# Substitutions in a minibinder designed against a MarR family regulator

The target is a MarR family transcriptional regulator from Actinomycetota.

Target sequence: MGFLLSQLGAANAKRFAEILAPVGLEPRQFAVLRHLAQAEGRSQQALADSLRIPPSRMVALIDELEERALVERRLNPDDRRARALFVTEAGREVLGRAMSLGMAHEGALCSVLRPGEREQLLDMLQRVAGSQGLQPGVHPELATGEPPPHP

Starting binder sequence: GLSDEEIKKIAIKLMKKNGYNPRIYEMMADLFLQFKEQYRELFGEISDVELLFEKFKKYMAYF

Predicted complex (target, then binder):
């Protein structure tokens, strides 16, 4: 099983990056955008903590997304010294297209499974992932020990 | 049965009850309709929109 999981993980990561290419997102950008869309108004630090991303890596990811006008930093109306992160309308459009493409891909991937097996497989994978300390929505690539980006 | 528009309205009510960010209701409702069609193709029709929404929630939690 372990070797097969490694093969499927590598193949899926490559395929997912290819699926995101039409919408111009990298997998790390997608993960940040998706998480922020569920929890807008958080600080950059709170977002980094939730995703277990090193602060310097999160700065780079947010800068990239803001440069593309997919995310914006706003002044907190209750605390002018804090900045809050929001997804723009363009960010929601790109996110929706990315999620739609991802859903179609998973549908095609699972088409070889018998009825009900897709739900069973998801349940078994979730239990195994939980036993390994993996958290929902936290990408392994985001949590890698890569050197911090420089300004 | 129910039209896509009626199903989306039910899904948005359920999203509100489940604390979803209102700014993503329309996006998530469109994804729910796509999920419904995929579910029908793979597993057959399911008429209970609330049950289908619970399956959608579980699916989306790890998306």
């Amino acid at each position: 099983m372990g070797f097969l999981l490694s093969q499927l993980g590598a193949a899926n990561a490559k395929r997912f990056a290819e699926i995101l290419a039409p919408v111009g997102l990298e997998p790390r950008q997608f993960a940040v955008l998706r998480h922020l869309a569920q929890a807008e108004g958080r600080s950059q630090q709170a977002l980094a903590d939730s995703l277990r991303i090193p602060p310097s890596r999160m700065v780079a990811l947010i800068d990239e997304l803001e440069e593309r006008a997919l995310v914006e930093r706003r002044l907190n109306p209750d605390d002018r010294r804090a900045r809050a992160l929001f997804v723009t309308e363009a960010g929601r459009e790109v996110l929706g297209r990315a999620m739609s493409l991802g859903m179609a891909h998973e549908g095609a991937l699972c088409s070889v499974l018998r009825p009900g097996e897709r739900e069973q497989l998801l349940d078994m994978l979730q239990r195994v992932a939980g036993s390994q300390g993996l958290q929902p929505g936290v990408h392994p690539e985001l949590a890698t020990g890569e050197p911090p980006p420089h300004p | 049965g129910l039209s896509d528009e009626e199903i989306k309205k039910i899904a948005i009510k359920l999203m509100k009850k489940n604390g979803y960010n209102p700014r993503i209701y329309e996006m998530m409702a469109d994804l729910f309709l796509q999920f419904k069609e995929q579910y029908r193709e793979l597993f057959g029709e399911i008429s209970d929109v609330e049950l289908l929404f619970e399956k959608f929630k579980k699916y989306m939690a790890y998306f």

All structures here are predicted, and every binding outcome is computed from them rather than measured.

## 1. p.Phe35Tyr

Binder substitution p.Phe35Tyr: no change in predicted binding. Phe35, in the binder's second helix, rests against target Met103, and tyrosine does the same. The added hydroxyl finds no partner on the target, so the ring that both residues share probably does the work. Small contact shifts elsewhere bring no net benefit, and the starting design remains the current lead.

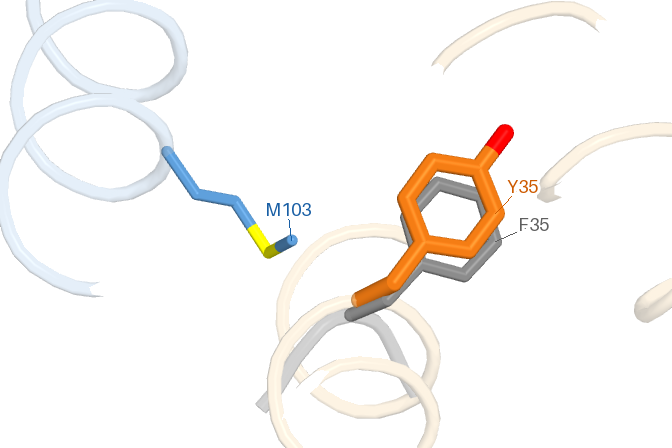
Binder p.Phe35Tyr beside target Met103, with the old side chain in gray, the new one in orange and the target in blue. These views use one predicted model apiece and draw its polar contacts as dashes; only those that persist from model to model count as bonds in the text.

## 2. p.Asn21Ser and p.Arg23Phe

If the binder undergoes p.Asn21Ser and p.Arg23Phe, its complex with the target is predicted to form about as readily. Binder Asn21, in the loop before helix 2, hydrogen-bonds to target Glu40 and the backbone of target Ala37, whereas the shorter serine only grazes the surface.

Binder Arg23, early in helix 2, forms a salt bridge with target Glu40 and a hydrogen bond to the backbone of target Val87, but lies near the target's positive Arg74 and Arg92. Phenylalanine gives up those side-chain bonds and packs against target Glu40, Val87 and Arg92. Relief from charge repulsion may offset the lost bonds. Neither substitution is kept.

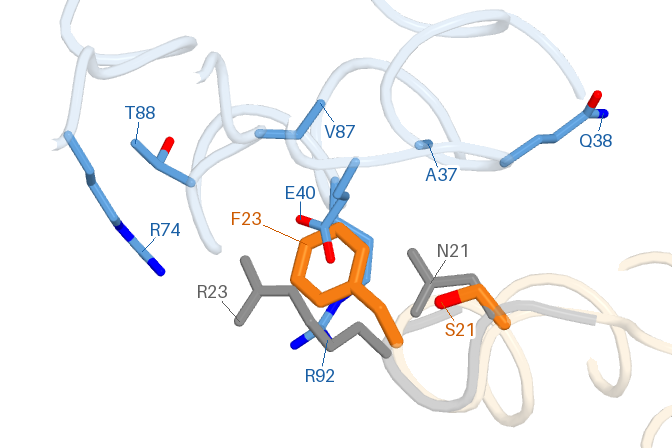
Binder p.Arg23Phe and p.Asn21Ser with target Ala37, Gln38, Glu40, Arg74, Val87 and Arg92.

## 3. p.Arg23Lys and p.Tyr59Phe

The pair p.Arg23Lys and p.Tyr59Phe counts as neutral for predicted binding. Lysine at binder position 23 preserves both the salt bridge to target Glu40 and the proximity to the target's arginines, but loses the bond to the backbone of target Val87. In binder helix 3, Phe59 still lies against target Met103 and Glu106 and adds contact with Arg118, while lacking tyrosine's hydrogen bond to Glu106. The lost bonds appear dispensable in this combination. The current lead is unchanged.

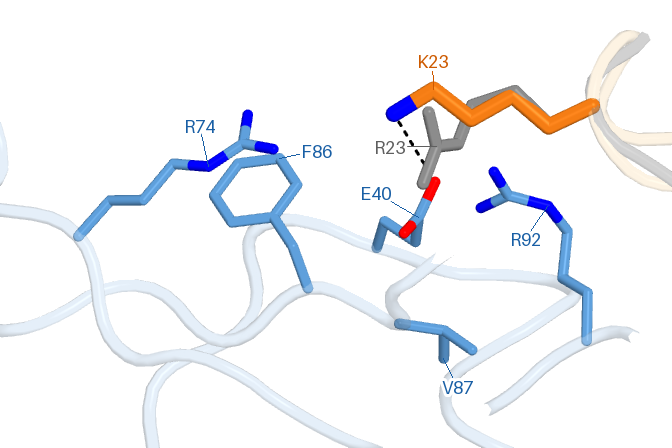
Binder p.Arg23Lys with target Glu40, Arg74, Phe86, Val87 and Arg92.

## 4. p.Gln34Thr and p.Lys55Tyr

Substitutions p.Gln34Thr and p.Lys55Tyr: a far worse binder in prediction. In the current lead, Gln34 reaches from helix 2 to hydrogen-bond with the side chain and backbone of target Ser100, and also touches target Met103. Binder Lys55, in helix 3, pairs with target Glu119.

The variant cannot be placed reliably on the target, so its contacts are unknown. Threonine may be too short to replace glutamine, and tyrosine cannot form the salt bridge, but their effects cannot be separated. Both are discarded.

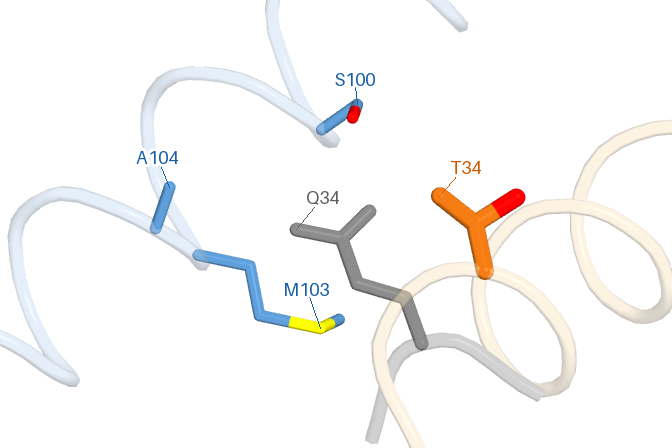
Binder p.Gln34Thr, laid onto the earlier design's pose, with target Ser100, Met103 and Ala104.

## 5. p.Lys55His and p.Tyr59Arg

With p.Lys55His and p.Tyr59Arg, the complex is expected to form about as readily as before. Binder His55 hardly reaches target Glu119, and the salt bridge there disappears. Binder Arg59 replaces tyrosine's packing and hydrogen bond with a salt bridge to target Glu106. One charge pair may compensate for the other, or neither may matter much. The starting design stays in place.

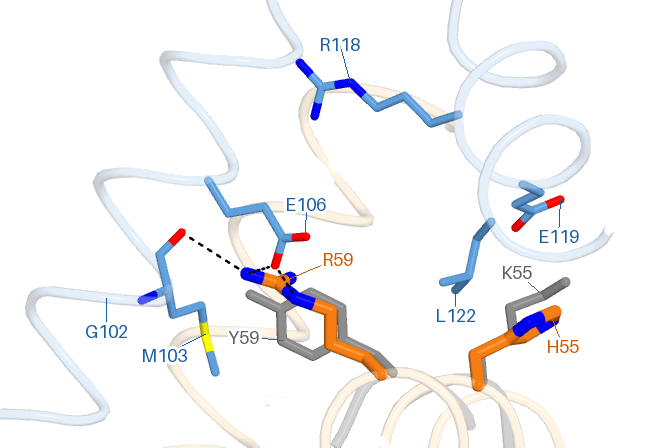
Binder p.Tyr59Arg and p.Lys55His with target Met103, Glu106, Arg118, Glu119 and Leu122.

## 6. p.Met27Asp and p.Leu31Gly

The combination of p.Met27Asp and p.Leu31Gly is a heavy loss for predicted binding. These residues lie one turn apart on binder helix 2 and face a target helix: Met27 covers target Leu95 and Gly96, and Leu31 covers target Met99, Ser100 and Met103.

No dependable binding arrangement emerges for the variant. Aspartate would put a charge against a largely nonpolar surface, while glycine removes a packing side chain and tends to destabilize helices. Either could explain the loss, and neither is carried forward.

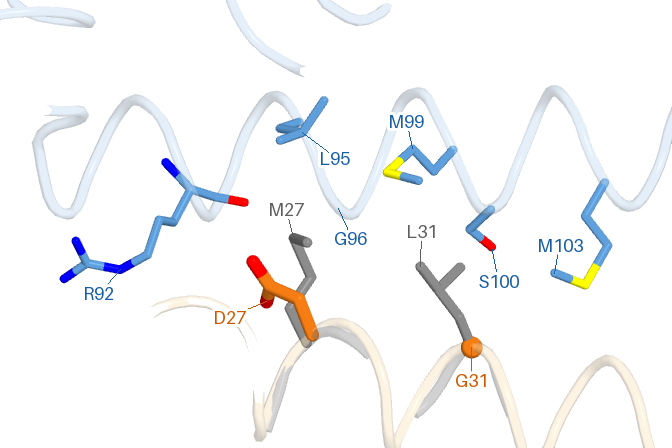
Binder p.Met27Asp and p.Leu31Gly, laid onto the earlier design's pose, with target Leu95, Gly96, Met99, Ser100 and Met103.

## 7. p.Tyr59Ile

Substitution p.Tyr59Ile: a better predicted binder. Binder Tyr59 packs against target Met103 and Glu106 and hydrogen-bonds to the latter. Isoleucine leaves those contacts and lies against target Arg118, whose side chain offers a nonpolar stretch below its charged tip.

Binder helix 2 adjusts as well. Met28 meets target Met99, and Gln38 and Leu42 meet target Gly107, although binder Gln38 stops packing against target Met103 and binder Phe43 leaves target Gly116. A smaller aliphatic residue may let the helices settle more favorably. This variant becomes the current lead.

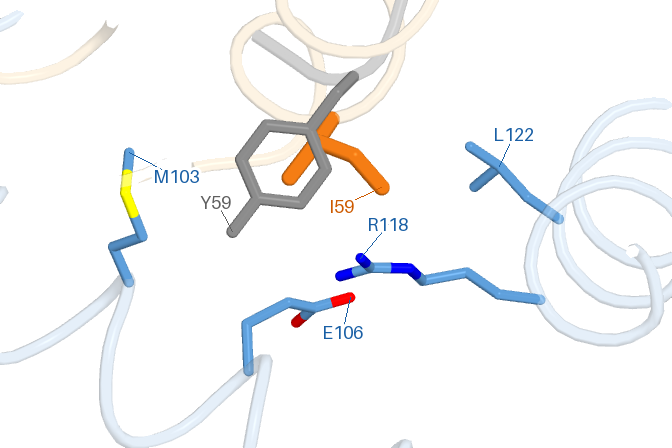
Binder p.Tyr59Ile with target Met103, Glu106, Arg118 and Leu122.

## 8. p.Phe56Trp and p.Tyr62Met

If the current lead undergoes p.Phe56Trp and p.Tyr62Met, its complex is predicted to form about as readily. In binder helix 3, Phe56 packs against target Met103, which the larger tryptophan only brushes. Binder Met62 retains tyrosine's contacts with target Gln126 and Pro136 and extends to Leu122, suggesting that position 62 does not require a ring. Binder Phe63 loses some packing. With no net gain, the current lead keeps p.Tyr59Ile alone.

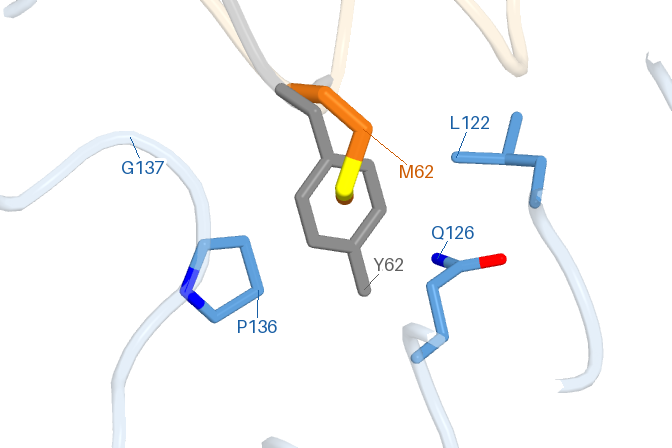
Binder p.Tyr62Met with target Leu122, Gln126, Pro136 and Gly137.

## 9. p.Tyr20Ser and p.Tyr62Leu

Together, p.Tyr20Ser and p.Tyr62Leu rate as a major setback for predicted binding. Binder loop residue Tyr20 makes only glancing contact with target Gln38, and serine makes none consistently. Binder Leu62 touches target Leu122 but loses Gln126 and Pro136.

The changes spread beyond both sites. Binder Asn21 and Met28 lose packing and Gln34 loses its bond to the backbone of target Ser100, while binder Phe35 and Tyr39 gain contacts. This suggests a shifted interface, perhaps because Tyr20 supports the binder's loop, but neither substitution is isolated. The variant is set aside.

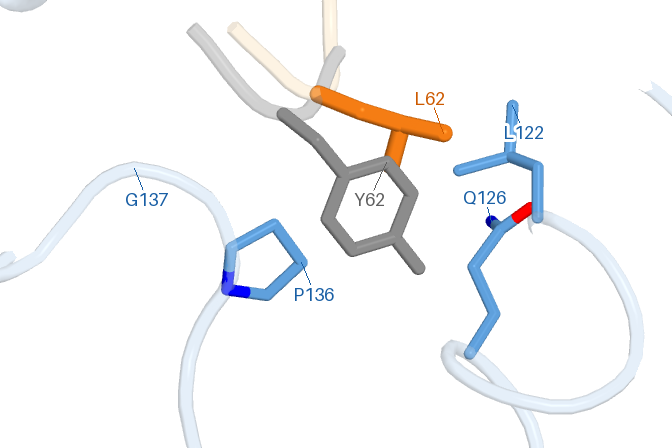
Binder p.Tyr62Leu with target Leu122, Gln126, Pro136 and Gly137.

## 10. p.Gln38Tyr

Substitution p.Gln38Tyr: a worse binder by prediction. Binder Gln38, in helix 2, hydrogen-bonds to the backbone of target Met103 and sits against target Gly107. Tyrosine packs against target Met103 and Ala104 instead and makes no such bond. The site appears to prefer a slender amide that can donate a hydrogen bond to the target's backbone. The current lead retains glutamine.

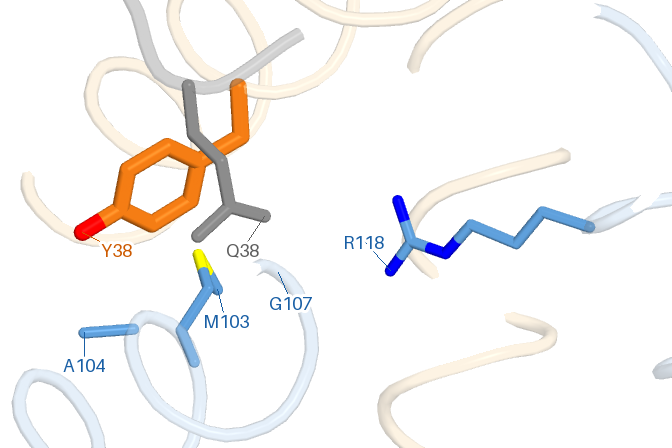
Binder p.Gln38Tyr with target Met103, Ala104, Gly107 and Arg118.

## 11. p.Leu31Gln and p.Gln38Glu

When the binder carries p.Leu31Gln and p.Gln38Glu, the complex is expected to form far less readily. Binder Gln31 stays against target Met99 and Met103 and adds hydrogen bonds to the backbone of target Gly96 and Ser100. These may not repay the cost of burying a polar group in place of leucine.

Binder Glu38 has glutamine's shape but lacks its hydrogen-bond donor. It loses the bond to target Met103 and makes only faint contact, and binder Phe56 also loses its packing against that methionine. Both substitutions may contribute, and neither is retained.

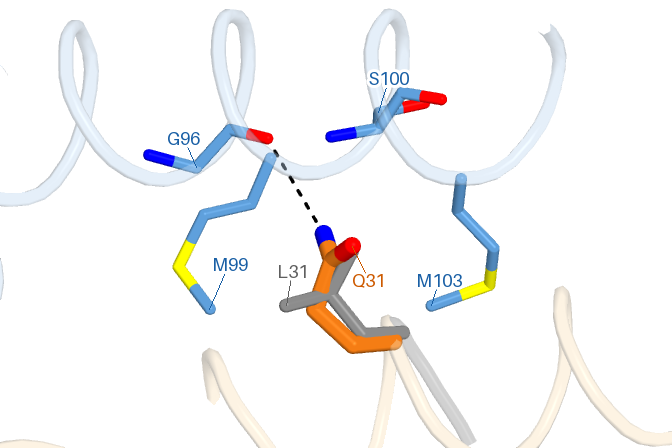
Binder p.Leu31Gln with target Gly96, Met99, Ser100 and Met103.

## 12. p.Phe43Asp and p.Tyr62Asp

The pair p.Phe43Asp and p.Tyr62Asp counts as a gain for predicted binding. Binder Phe43, at the end of helix 2, lies against target Arg114, Pro115 and Arg118. Aspartate there forms a salt bridge with Arg118 and a hydrogen bond to the backbone of the target's loop residue Gly116. Binder Asp62 exchanges tyrosine's packing against target Gln126 and Pro136 for a hydrogen bond to Gln126.

Both sites offer polar partners, which plausibly suit a short carboxylate better than a ring. The gain cannot be assigned to either substitution alone. Both join p.Tyr59Ile in the current lead.

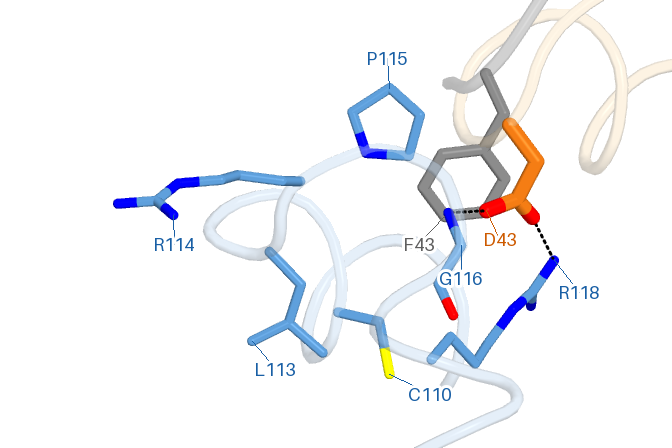
Binder p.Phe43Asp with target Arg114, Pro115, Gly116 and Arg118.

## 13. p.Met27Trp and p.Ile59Glu

Substitutions p.Met27Trp and p.Ile59Glu: a much worse predicted binder. Binder Trp27 keeps methionine's contacts with target Leu95 and Gly96 and adds Met99, but the binder's Gly19 and Asn21 lose their hold on target Gln38. Binder Glu59 turns isoleucine's packing against target Arg118 into a salt bridge and touches Leu122, yet places its negative charge near target Glu106.

Excess bulk at one site and repulsion at the other could outweigh these additions and the new bonds that binder Lys58 makes. The current lead stands.

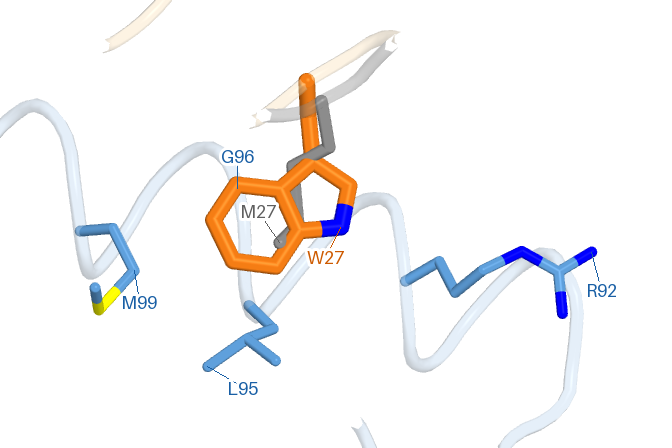
Binder p.Met27Trp with target Arg92, Leu95, Gly96 and Met99.

## 14. p.Met27Trp

If the binder undergoes p.Met27Trp alone, its complex is predicted to form less readily. Tryptophan again covers target Leu95, Gly96 and Met99. Binder Gly19 and Asn21 again lose contacts with target Gln38, and binder Ile24 leaves target Ala37. The rigid ring may prop this end of the binder away from the target. The loss is smaller than in variant 13, which suggests that p.Ile59Glu adds its own penalty there. Met27 stays.

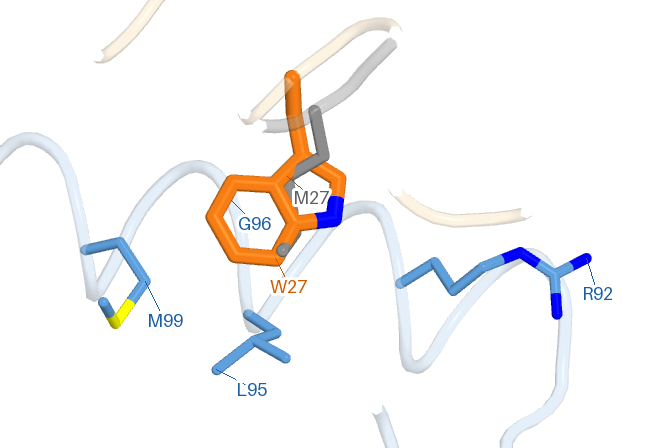
Binder p.Met27Trp as a single substitution, with target Arg92, Leu95, Gly96 and Met99.

## 15. p.Arg23Trp

Substitution p.Arg23Trp rates as a loss for predicted binding. Binder Trp23 lies along target Val87, Thr88, Glu89 and Arg92, but forfeits arginine's hydrogen bonds and all contact with target Glu40. Binder Asn21 also loses its backbone bond to target Gln38. Charge alone is an unlikely explanation, since the variant containing Phe23 is neutral. Arginine, lysine and phenylalanine all stay in touch with Glu40, whereas tryptophan may be too large to sit there. Arg23 is retained.

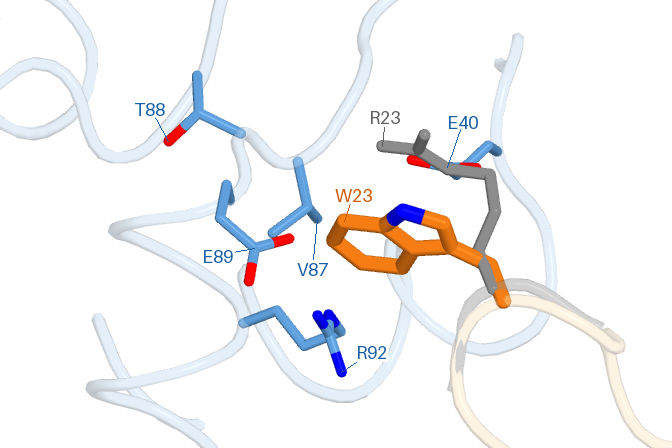
Binder p.Arg23Trp with target Glu40, Val87, Thr88, Glu89 and Arg92.

## 16. p.Ile59Leu

Substitution p.Ile59Leu: essentially no change in predicted binding. Binder Leu59 packs against target Glu106 where isoleucine contacts Arg118, and binder Lys58 gains a salt bridge with target Asp123. The site seems to accept either branching pattern in an aliphatic side chain of this size. The current lead keeps isoleucine.

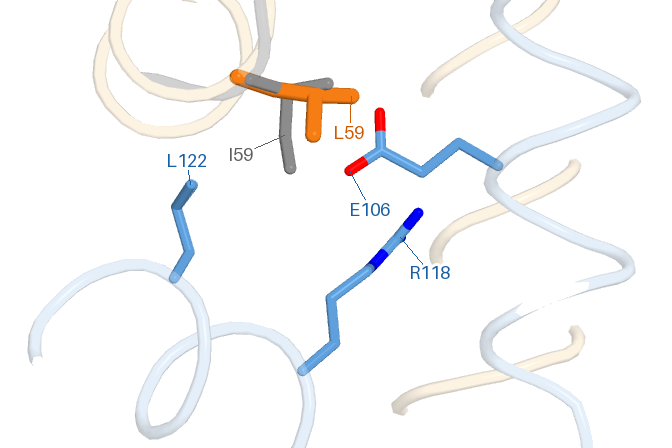
Binder p.Ile59Leu with target Glu106, Arg118 and Leu122.

## The final design and what the target favors

The best design is variant 12, which carries p.Phe43Asp, p.Tyr59Ile and p.Tyr62Asp. Its interface is modelled with confidence, and it is predicted to bind far better than the starting design.

Final binder sequence: GLSDEEIKKIAIKLMKKNGYNPRIYEMMADLFLQFKEQYRELDGEISDVELLFEKFKKIMADF

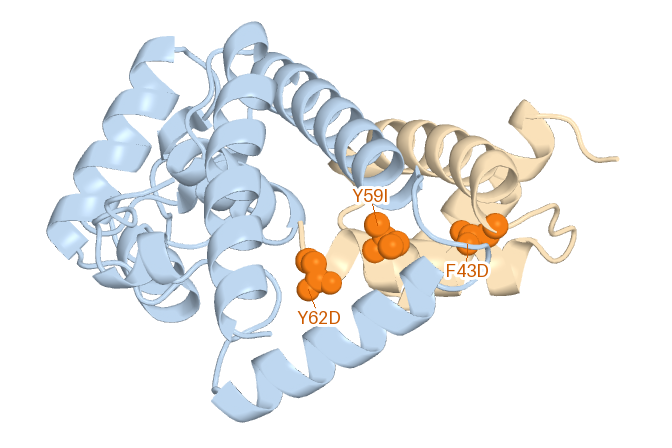
The final complex, with the target in pale blue, the binder in pale orange and the side chains that differ from the start as orange spheres.

The predictions favor a nonpolar center against the target helix running from Leu95 to Gly107, supplied by binder Met27, Met28, Leu31, Phe35, Phe56 and Phe63. They also favor keeping binder Gln34 and Gln38, whose amides bond to target Ser100 and the backbone of Met103. The evidence for positions 31 and 34 comes only from paired substitutions, and positions 28 and 63 are untested.

At one end of the interface, the models favor a binder loop that stays close to target Ala37, Gln38 and Glu40, with a residue at position 23 that also reaches Glu40. At the other, they favor isoleucine or leucine at binder position 59, and the combination of Asp43 facing target Arg118 with Asp62 facing target Gln126.

The predictions argue against tryptophan at binder positions 23 and 27, tyrosine at 38 and, less directly, a negative charge at 59 beside target Glu106. They also disfavor the pairs that replace central nonpolar residues with polar ones or glycine. Added contacts do not ensure better predicted binding, especially when they cost existing ones nearby.